Nanobody side chains against a YafQ family toxin

The site on this target, a type II toxin-antitoxin system YafQ family toxin from the Terrabacteria group, posed a problem of mixed chemistry. Its helices placed hydrophobic side chains among arginines and glutamines, while a neighboring strand presented two acids, a tyrosine and backbone groups able to form hydrogen bonds. A binder had to cover nonpolar surface without leaving buried polar groups short of partners.

Target sequence: MYLEADYAPAFRRDIKRLQKKHIDTKPLRDLIQLVLENSVESKETLRRRHMMHTLKGEWQGSYECHVANAGDWLIIWSETNELAYFQRTGSHDELFR

Starting nanobody: EVQLVESGGGLVQPGGSLTLSCAASGFKGPFKYMAWYRQAPGKKRELVAGIRREGRTNYADSVKGRFTISRDNAKNSVYLQMNSLRAEDTAVYYCAADELYLHPIIPDSLYWGQGTLVTVSS

Predicted starting complex, target first:
């Protein structure tokens, strides 16, 4: 049921960038928890409140959602049946430049 | 709400033994990592031992061979068996837990107990 978590080097760098800007990371941690819970309810919350959808192009097969209900803060990850692999987080300009 | 409650601290003679316990509650998912840290007067808090949910452990060099960390997932508890205690082991011992295993990047992702004092003296 719960997914294991792994964090790409780029994701780790993105987090350090957020910390240097003194951005509160609690919304990100809450969002990661929803992904890892991998329940019908958590997936519905990701779709309804965080606008979760699949990506195309260079990110084919990955998911994107908004970390908070407002603002320009995205997270990109992919999943297997057992693992969530978190790839990037940040603004549209930072991720899709 | 996550709560961590330590017990088992106290006074002990050099060469003695003590077992610390920590009960964790309020987690929505499995604890991916649990650990014991310690802080001696005038020193920074340091890792003593950690254990992952699947059972893999790590230890500070200063305690290898003397301390053993273990966990009981059914009781949601982690333990530290401390043997061959020395005066330099005197510290407040803290239980810590990380639901997401993000603490290497986001230190605020660790939850902390209140601490239990271990004093090793004659």
């Amino acid at each position: 049921m719960y997914l294991e978590a792994d964090y790409a080097p780029a994701f780790r760098r993105d987090i350090k960038r957020l910390q240097k800007k003194h951005i509160d990371t609690k919304p990100l941690r809450d969002l990661i928890q929803l992904v890892l819970e991998n329940s019908v309810e958590s997936k519905e919350t990701l779709r309804r409140r965080h606008m979760m959808h699949t990506l195309k192009g260079e990110w084919q097969g990955s998911y994107e959602c908004h970390v908070a209900n407002a603002g320009d803060w995205l997270i990109i990850w992919s999943e297997t049946n057992e693992l969530a692999y978190f790839q990037r987080t940040g603004s549209h300009d930072e991720l899709f430049r | 709400e996550v709560q961590l409650v330590e017990s088992g601290g106290g006074l002990v003679q050099p060469g003695g033994s003590l077992t610390l316990s920590c009960a964790a509650s309020g987690f929505k998912g499995p604890f991916k990592y649990m650990a014991w840290y310690r802080q001696a007067p005038g020193k920074k808090r340091e890792l003593v031992a950690g254990i992952r949910r699947e059972g893999r452990t790590n230890y500070a060099d200063s305690v290898k061979g003397r301390f053993t960390i273990s966990r009981d997932n059914a009781k949601n508890s982690v333990y530290l068996q401390m043997n061959s205690l020395r005066a330099e082991d005197t510290a407040v011992y803290y239980c810590a837990a990380d639901e997401l295993y993000l603490h290497p990047i986001i230190p605020d992702s660790l939850y902390w107990g209140q601490g239990t004092l271990v004093t090793v003296s004659s």

Numbering runs sequentially along each chain and follows no antibody scheme. All structures and effects on binding described here were computed, and none has been tested by experiment.

In the starting model, the binder's CDR1 loop rested P30 on target Y2, while its K32 hydrogen-bonded to the backbone of target L3. Both K32 and R53 of CDR2 formed salt bridges with target E4. From CDR3, L100, L102, I105 and I106 covered target Y7 and the helical surface. This design served as the first lead, and each mutant was built on the lead of the moment.

1. Binder L100, in CDR3, lay against target R29, I32 and Q33 and made a backbone hydrogen bond to Y7. The mutation L100F loosened the predicted grip. The model could not place the mutant reliably, but a rigid ring may have suited that space less well than a branched leucine.

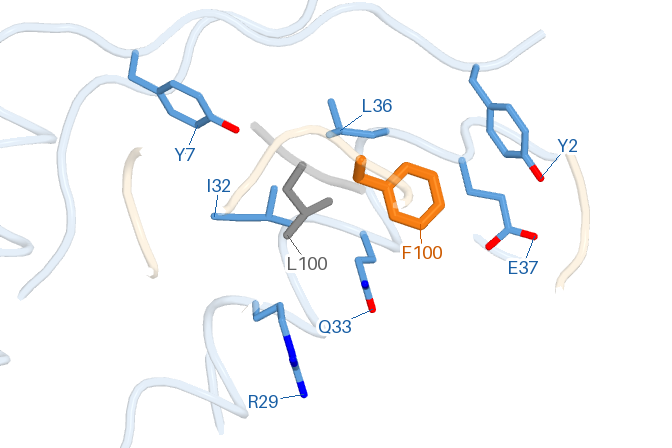
L100F near target Y7, R29, I32 and Q33, with the old side chain in gray, the new one in orange and target residues in blue. Here and below, any dashes link polar atoms that lie close in one sampled model; only those that persist from model to model count as bonds in the text.

2. P30M replaced the CDR1 proline that rested on target Y2. Compared with the current lead, this mutant ranked lower for predicted binding, and its pose was uncertain. Proline restricts the backbone, so a flexible methionine may have left the loop less well organized.

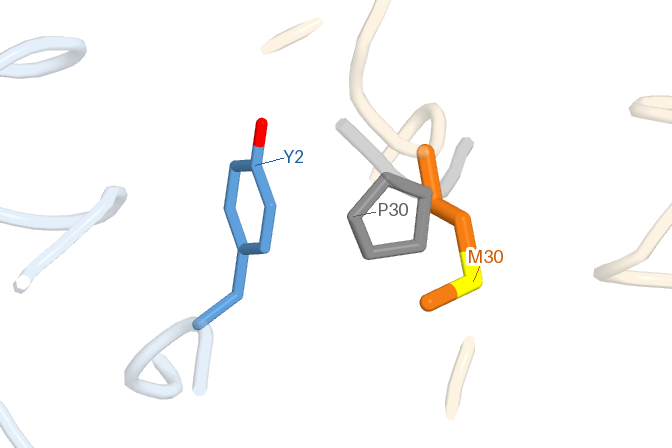
P30M beside target Y2.

3. K28T + P30G changed the same proline along with a CDR1 lysine that only grazed target Y2, Q33 and E37. With both mutations, the binder was expected to hold the target less tightly. No dependable pose emerged. A loss of loop rigidity would fit both replacements of P30, although the share due to K28T could not be separated.

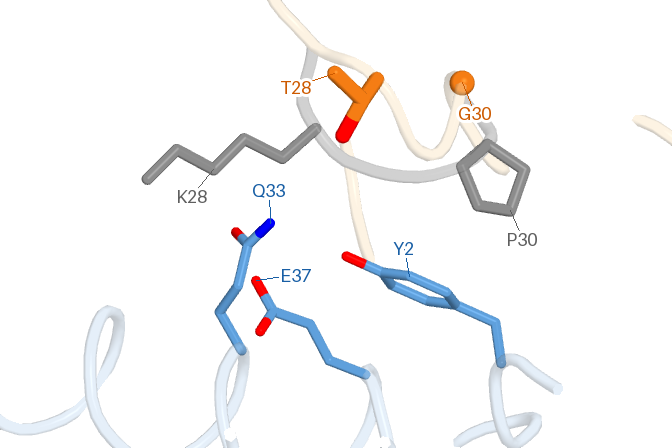
K28T + P30G laid onto the lead's pose, with target Y2, Q33 and E37.

4. R53I exchanged the CDR2 arginine that paired with target E4 for a branched hydrocarbon. The computed interface was worse than that of the current lead. The new contacts were unresolved, but isoleucine cannot form a salt bridge, which made the missing charge a plausible cause.

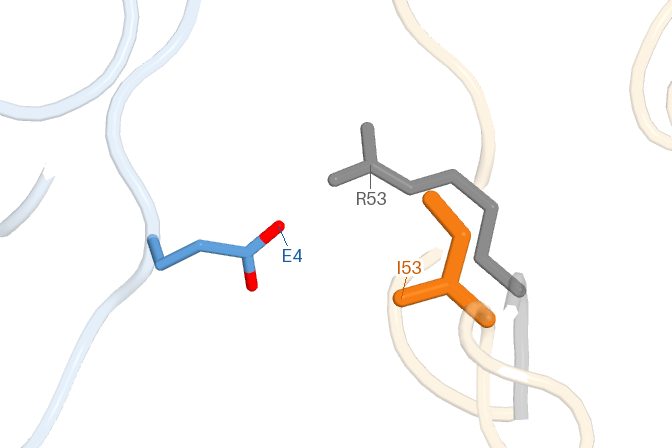
R53I beside target E4.

5. Binder I105, in CDR3, leaned on target R12 and I15, and its backbone hydrogen-bonded to Q19. Shortening it through I105V weakened the modeled hold on the target. The mutant had no well-defined pose. Valine keeps the branching but has one carbon fewer, so reach may have mattered here.

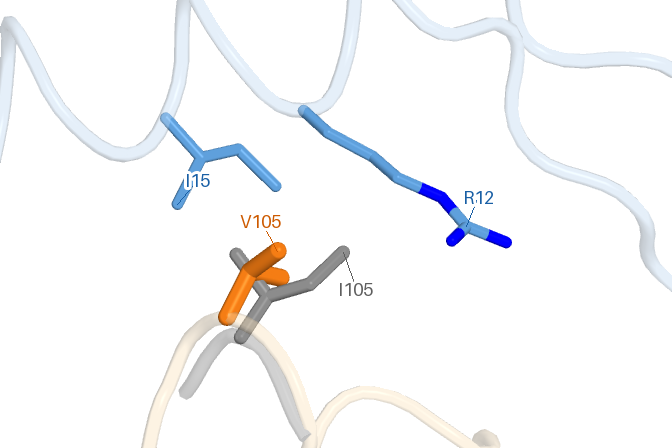
I105V with target R12 and I15.

6. E99S altered a CDR3 glutamate that made only glancing contact with target Q33. Set against the current lead, the mutant ranked higher for predicted binding and was carried forward. S99 hydrogen-bonded to Q33, and binder D108 gained a backbone hydrogen bond to target R29. The small, neutral hydroxyl probably fitted beside the glutamine more easily and let the loop settle.

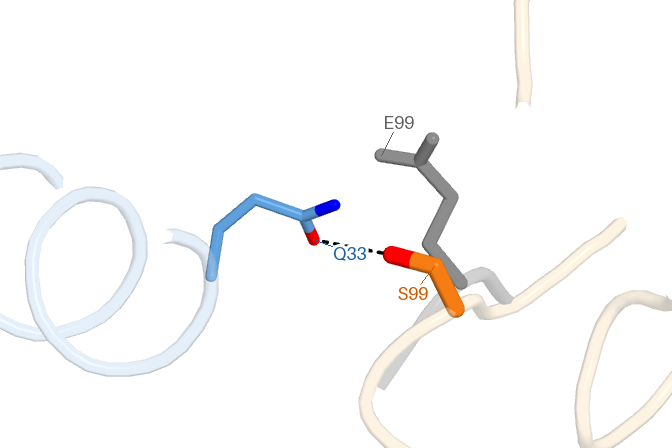
E99S beside target Q33.

7. S109Y put a large aromatic residue in place of a CDR3 serine that brushed target R29. The resulting binder was predicted to bind far less tightly than the current lead. It could not be positioned with confidence, so crowding of the target's helical surface by the ring was only a possible explanation.

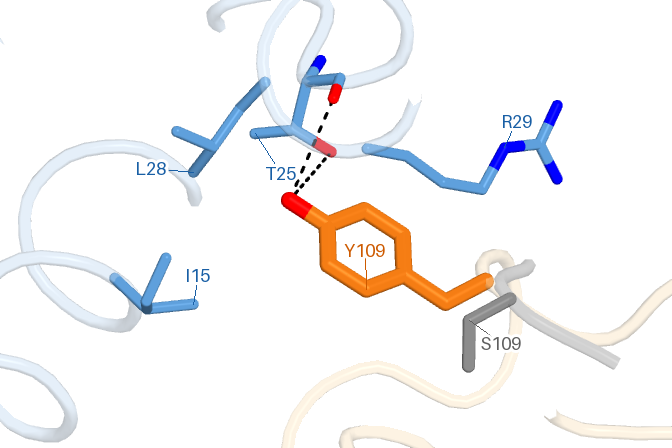
S109Y with target I15, T25, L28 and R29.

8. S99T + L102F enlarged two CDR3 residues, the serine bonded to target Q33 and the leucine lying on target Y7. The modeled interface came out far worse than the current lead's, with no trustworthy pose. Either threonine's extra methyl group or the new ring might have upset the fit, and the pair did not reveal which.

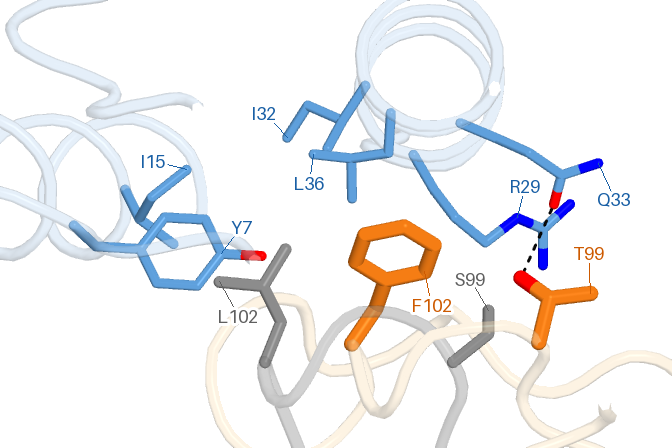
S99T + L102F with target Y7, I15, R29, I32, Q33 and L36.

9. Binder Y101, in CDR3, touched target Y7 only lightly. Y101F removed just its hydroxyl group, and the predicted grip became much weaker. No reliable structure resulted, and the sparse contact of the original tyrosine did not explain so large a loss.

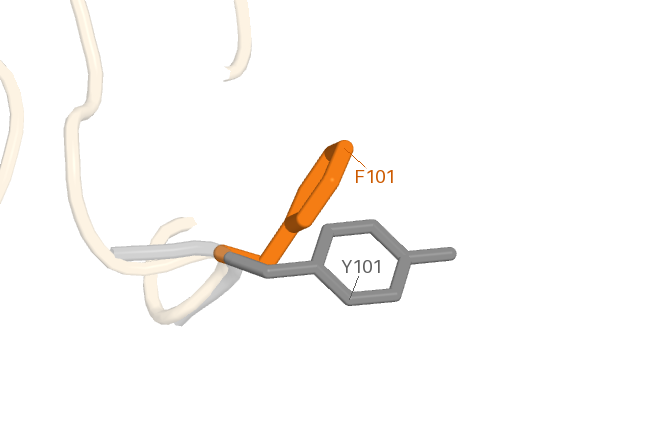
Y101F, with no target residue close enough to be drawn.

10. L100Y returned to the CDR3 leucine that sat against target R29, I32 and Q33 and bonded through its backbone to Y7. Beside the current lead, this mutant ranked far lower for predicted binding. Its placement was uncertain, but together with L100F it suggested that this position, in this pose, had little room for an aromatic ring.

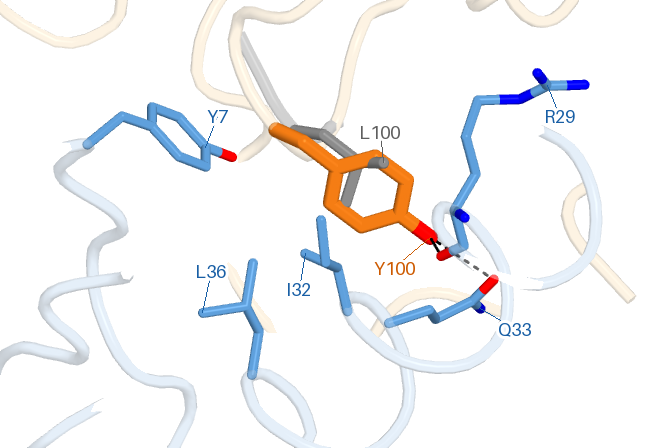
L100Y with target Y7, R29, I32, Q33 and L36.

11. E54S + I106F changed a CDR2 glutamate with no lasting target contact and a CDR3 isoleucine that met target I15, T25 and R29. After these mutations the binder was expected to bind more tightly, and it became the current lead. The pose shifted, with F106 now lying against target L28, R29 and I32. Binder R52 gained a salt bridge to target E4 and a hydrogen bond to the backbone of A5, while binder R53 lost its bridge to E4. Binder K32 moved its hydrogen bond from the backbone of target L3 to that of Y2, and binder L100 lost its backbone bond to target Y7. The larger ring plausibly covered the helix's nonpolar surface better, but neither mutation was tested alone.

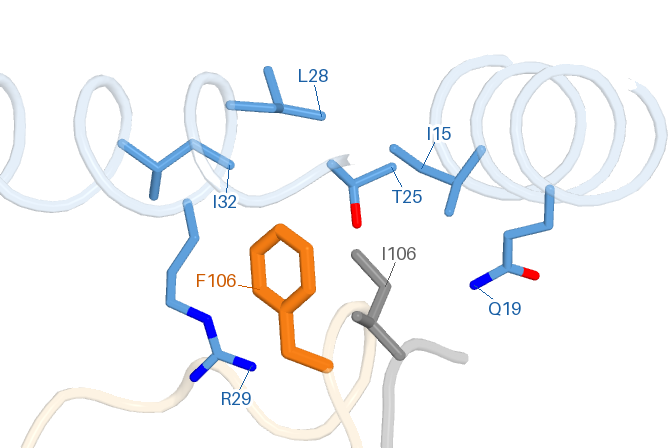
I106F with target I15, Q19, T25, L28, R29 and I32.

12. F106H substituted a smaller, polar ring for the binder phenylalanine seated on target L28, R29 and I32. The computed interface was far poorer than that of the current lead. H106 hydrogen-bonded to target T25 and pressed against T25 and R29, but no longer against L28 or I32, and binder D108 lost a salt bridge with R29. The new hydrogen bond apparently could not repay the lost hydrophobic contact and charge pairing.

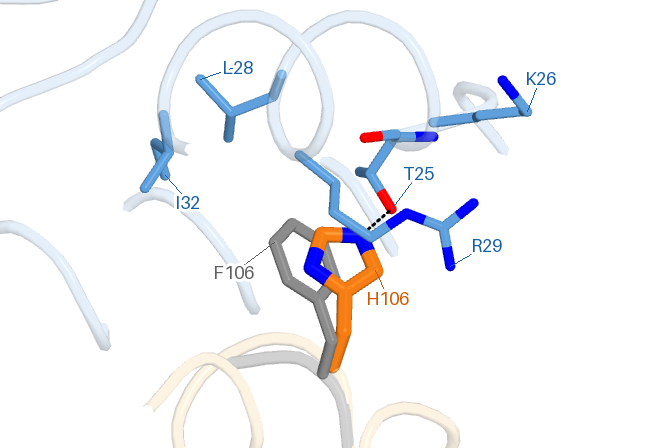
F106H with target T25, K26, L28, R29 and I32.

13. Binder P104, in CDR3, lay against target Y7 in the current lead. The mutation P104A greatly loosened the predicted hold and left the pose undetermined. Proline both stiffens a loop and sits well against aromatic rings, and alanine may have given up both advantages.

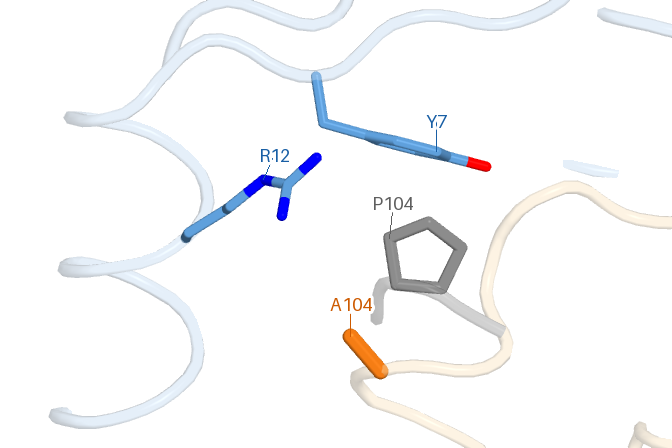
P104A laid onto the lead's pose, with target Y7 and R12.

14. R52H + L102I altered two loops. In CDR2, R52 formed salt bridges with target E4 and D6 and a hydrogen bond to the backbone of A5, while in CDR3, L102 now rested on target Q33. Relative to the current lead, the mutant ranked far lower for predicted binding, and no clear pose was obtained. Histidine, shorter and mostly neutral, would struggle to replace the arginine's bonds, though the different branching of isoleucine could also have contributed.

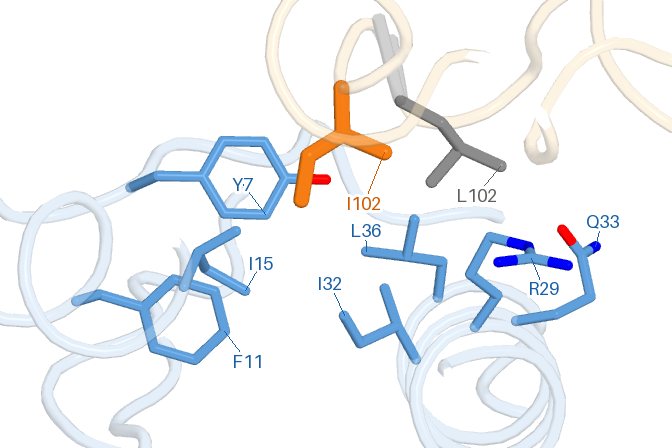
L102I with target Y7, F11, I15, R29, I32, Q33 and L36.

15. F106Y added a hydroxyl to the binder ring that covered target L28, R29 and I32. This mutant was expected to bind about as tightly as the current lead, which kept its phenylalanine. Y106 contacted target T25 and R29 and hydrogen-bonded to their backbones. Unlike histidine, tyrosine retained a full six-membered ring, and its polar bonds may have offset the lost packing on L28 and I32.

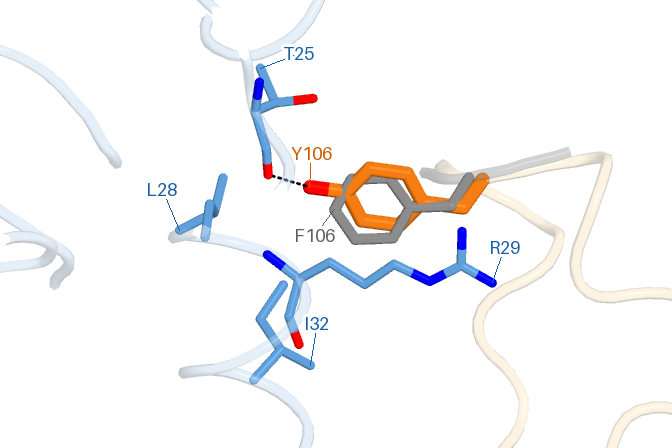
F106Y with target T25, L28, R29 and I32.

16. P104L + I105V changed adjacent CDR3 residues, the proline on target Y7 and the isoleucine now nestled against target Y7, F11 and I15. The modeled interface fell far below that of the current lead, and the new contacts could not be established. Earlier single mutations at each position had also lowered predicted binding, so lost rigidity, lost reach or both could have been responsible.

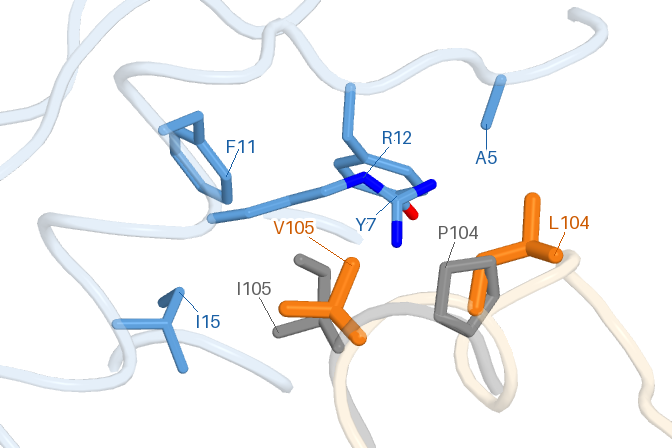
P104L + I105V with target A5, Y7, F11, R12 and I15.

17. In the shifted pose, binder L100 touched target Y2 and Q33. Introducing L100P sharply weakened the predicted grip, and the model gave no secure placement. Proline removes the backbone NH, restricts the chain's angles and reaches less far than leucine, so it may have distorted CDR3 as well as reducing contact.

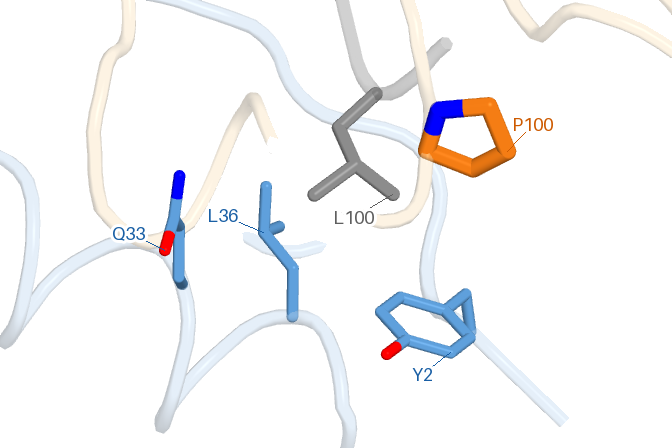
L100P laid onto the lead's pose, with target Y2, Q33 and L36.

18. S99K placed a long, positively charged side chain at a CDR3 position where serine no longer held any steady target contact. Judged against the current lead, the mutant ranked higher for predicted binding and was kept. K99 had no persistent partner on the target either, so the contacts did not explain the gain.

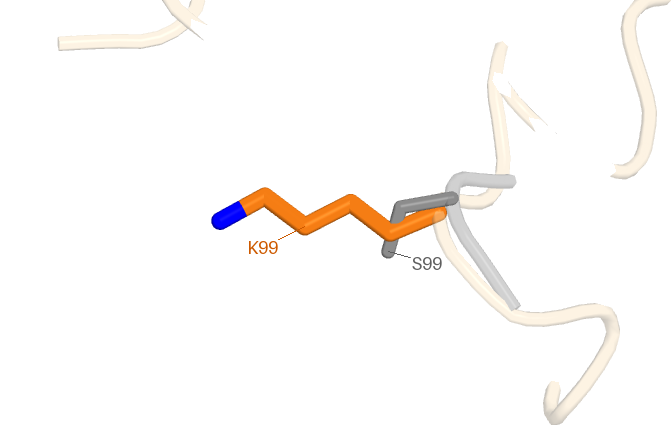
S99K, with no target residue near enough to be drawn.

The best design overall was mutant 18, which differed from the start by E54S + E99K + I106F. It ranked far above the starting nanobody for predicted binding, and its interface was modeled with confidence.

Final sequence: EVQLVESGGGLVQPGGSLTLSCAASGFKGPFKYMAWYRQAPGKKRELVAGIRRSGRTNYADSVKGRFTISRDNAKNSVYLQMNSLRAEDTAVYYCAADKLYLHPIFPDSLYWGQGTLVTVSS

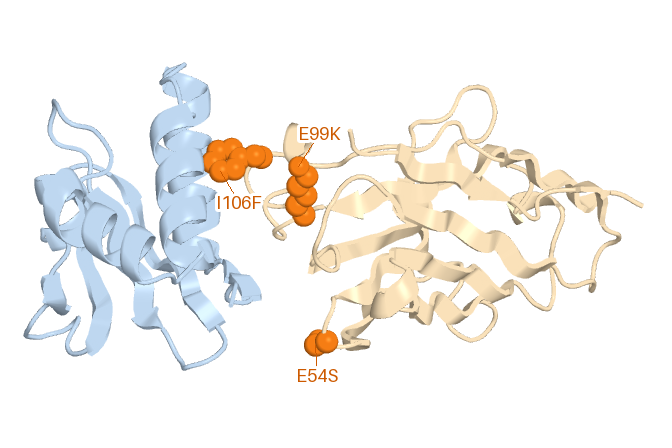
The whole final complex, with the target in pale blue, the binder in pale orange and the side chains that differ from the start as orange spheres.

At the target's acidic strand, the predictions favored long, positively charged side chains. Binder K32 paired with target E4 and bonded to the backbone of Y2, while binder R52 paired with E4 and D6 and bonded to the backbone of A5. At target R29 the charges were reversed, with binder D108 supplying a salt bridge and the small S109 a hydrogen bond.

Across target Y7 and the helices, the predictions favored a closely fitted, largely hydrophobic CDR3. Binder L100 and L102 rested on target Q33, and Y101 contacted target A5 and Y7, with a backbone hydrogen bond to the latter. Proline at 104 met target Y7, and isoleucine at 105 reached Y7, F11 and I15. Position 106 did best with a large aromatic ring, either phenylalanine against target L28, R29 and I32 or tyrosine bonding to the target backbone. At binder position 99, serine was preferred to glutamate and later lysine to serine, although the lysine had no steady partner.

The models argued against aromatic residues or proline at binder position 100, removing the hydroxyl of Y101, shortening I105, histidine at 106, tyrosine at 109 and replacing P30 or P104. Mutants that gave up an arginine paired with the acidic strand also fared worse. Most of these losses came without a reliable pose, so they say more about which side chains to keep than about why.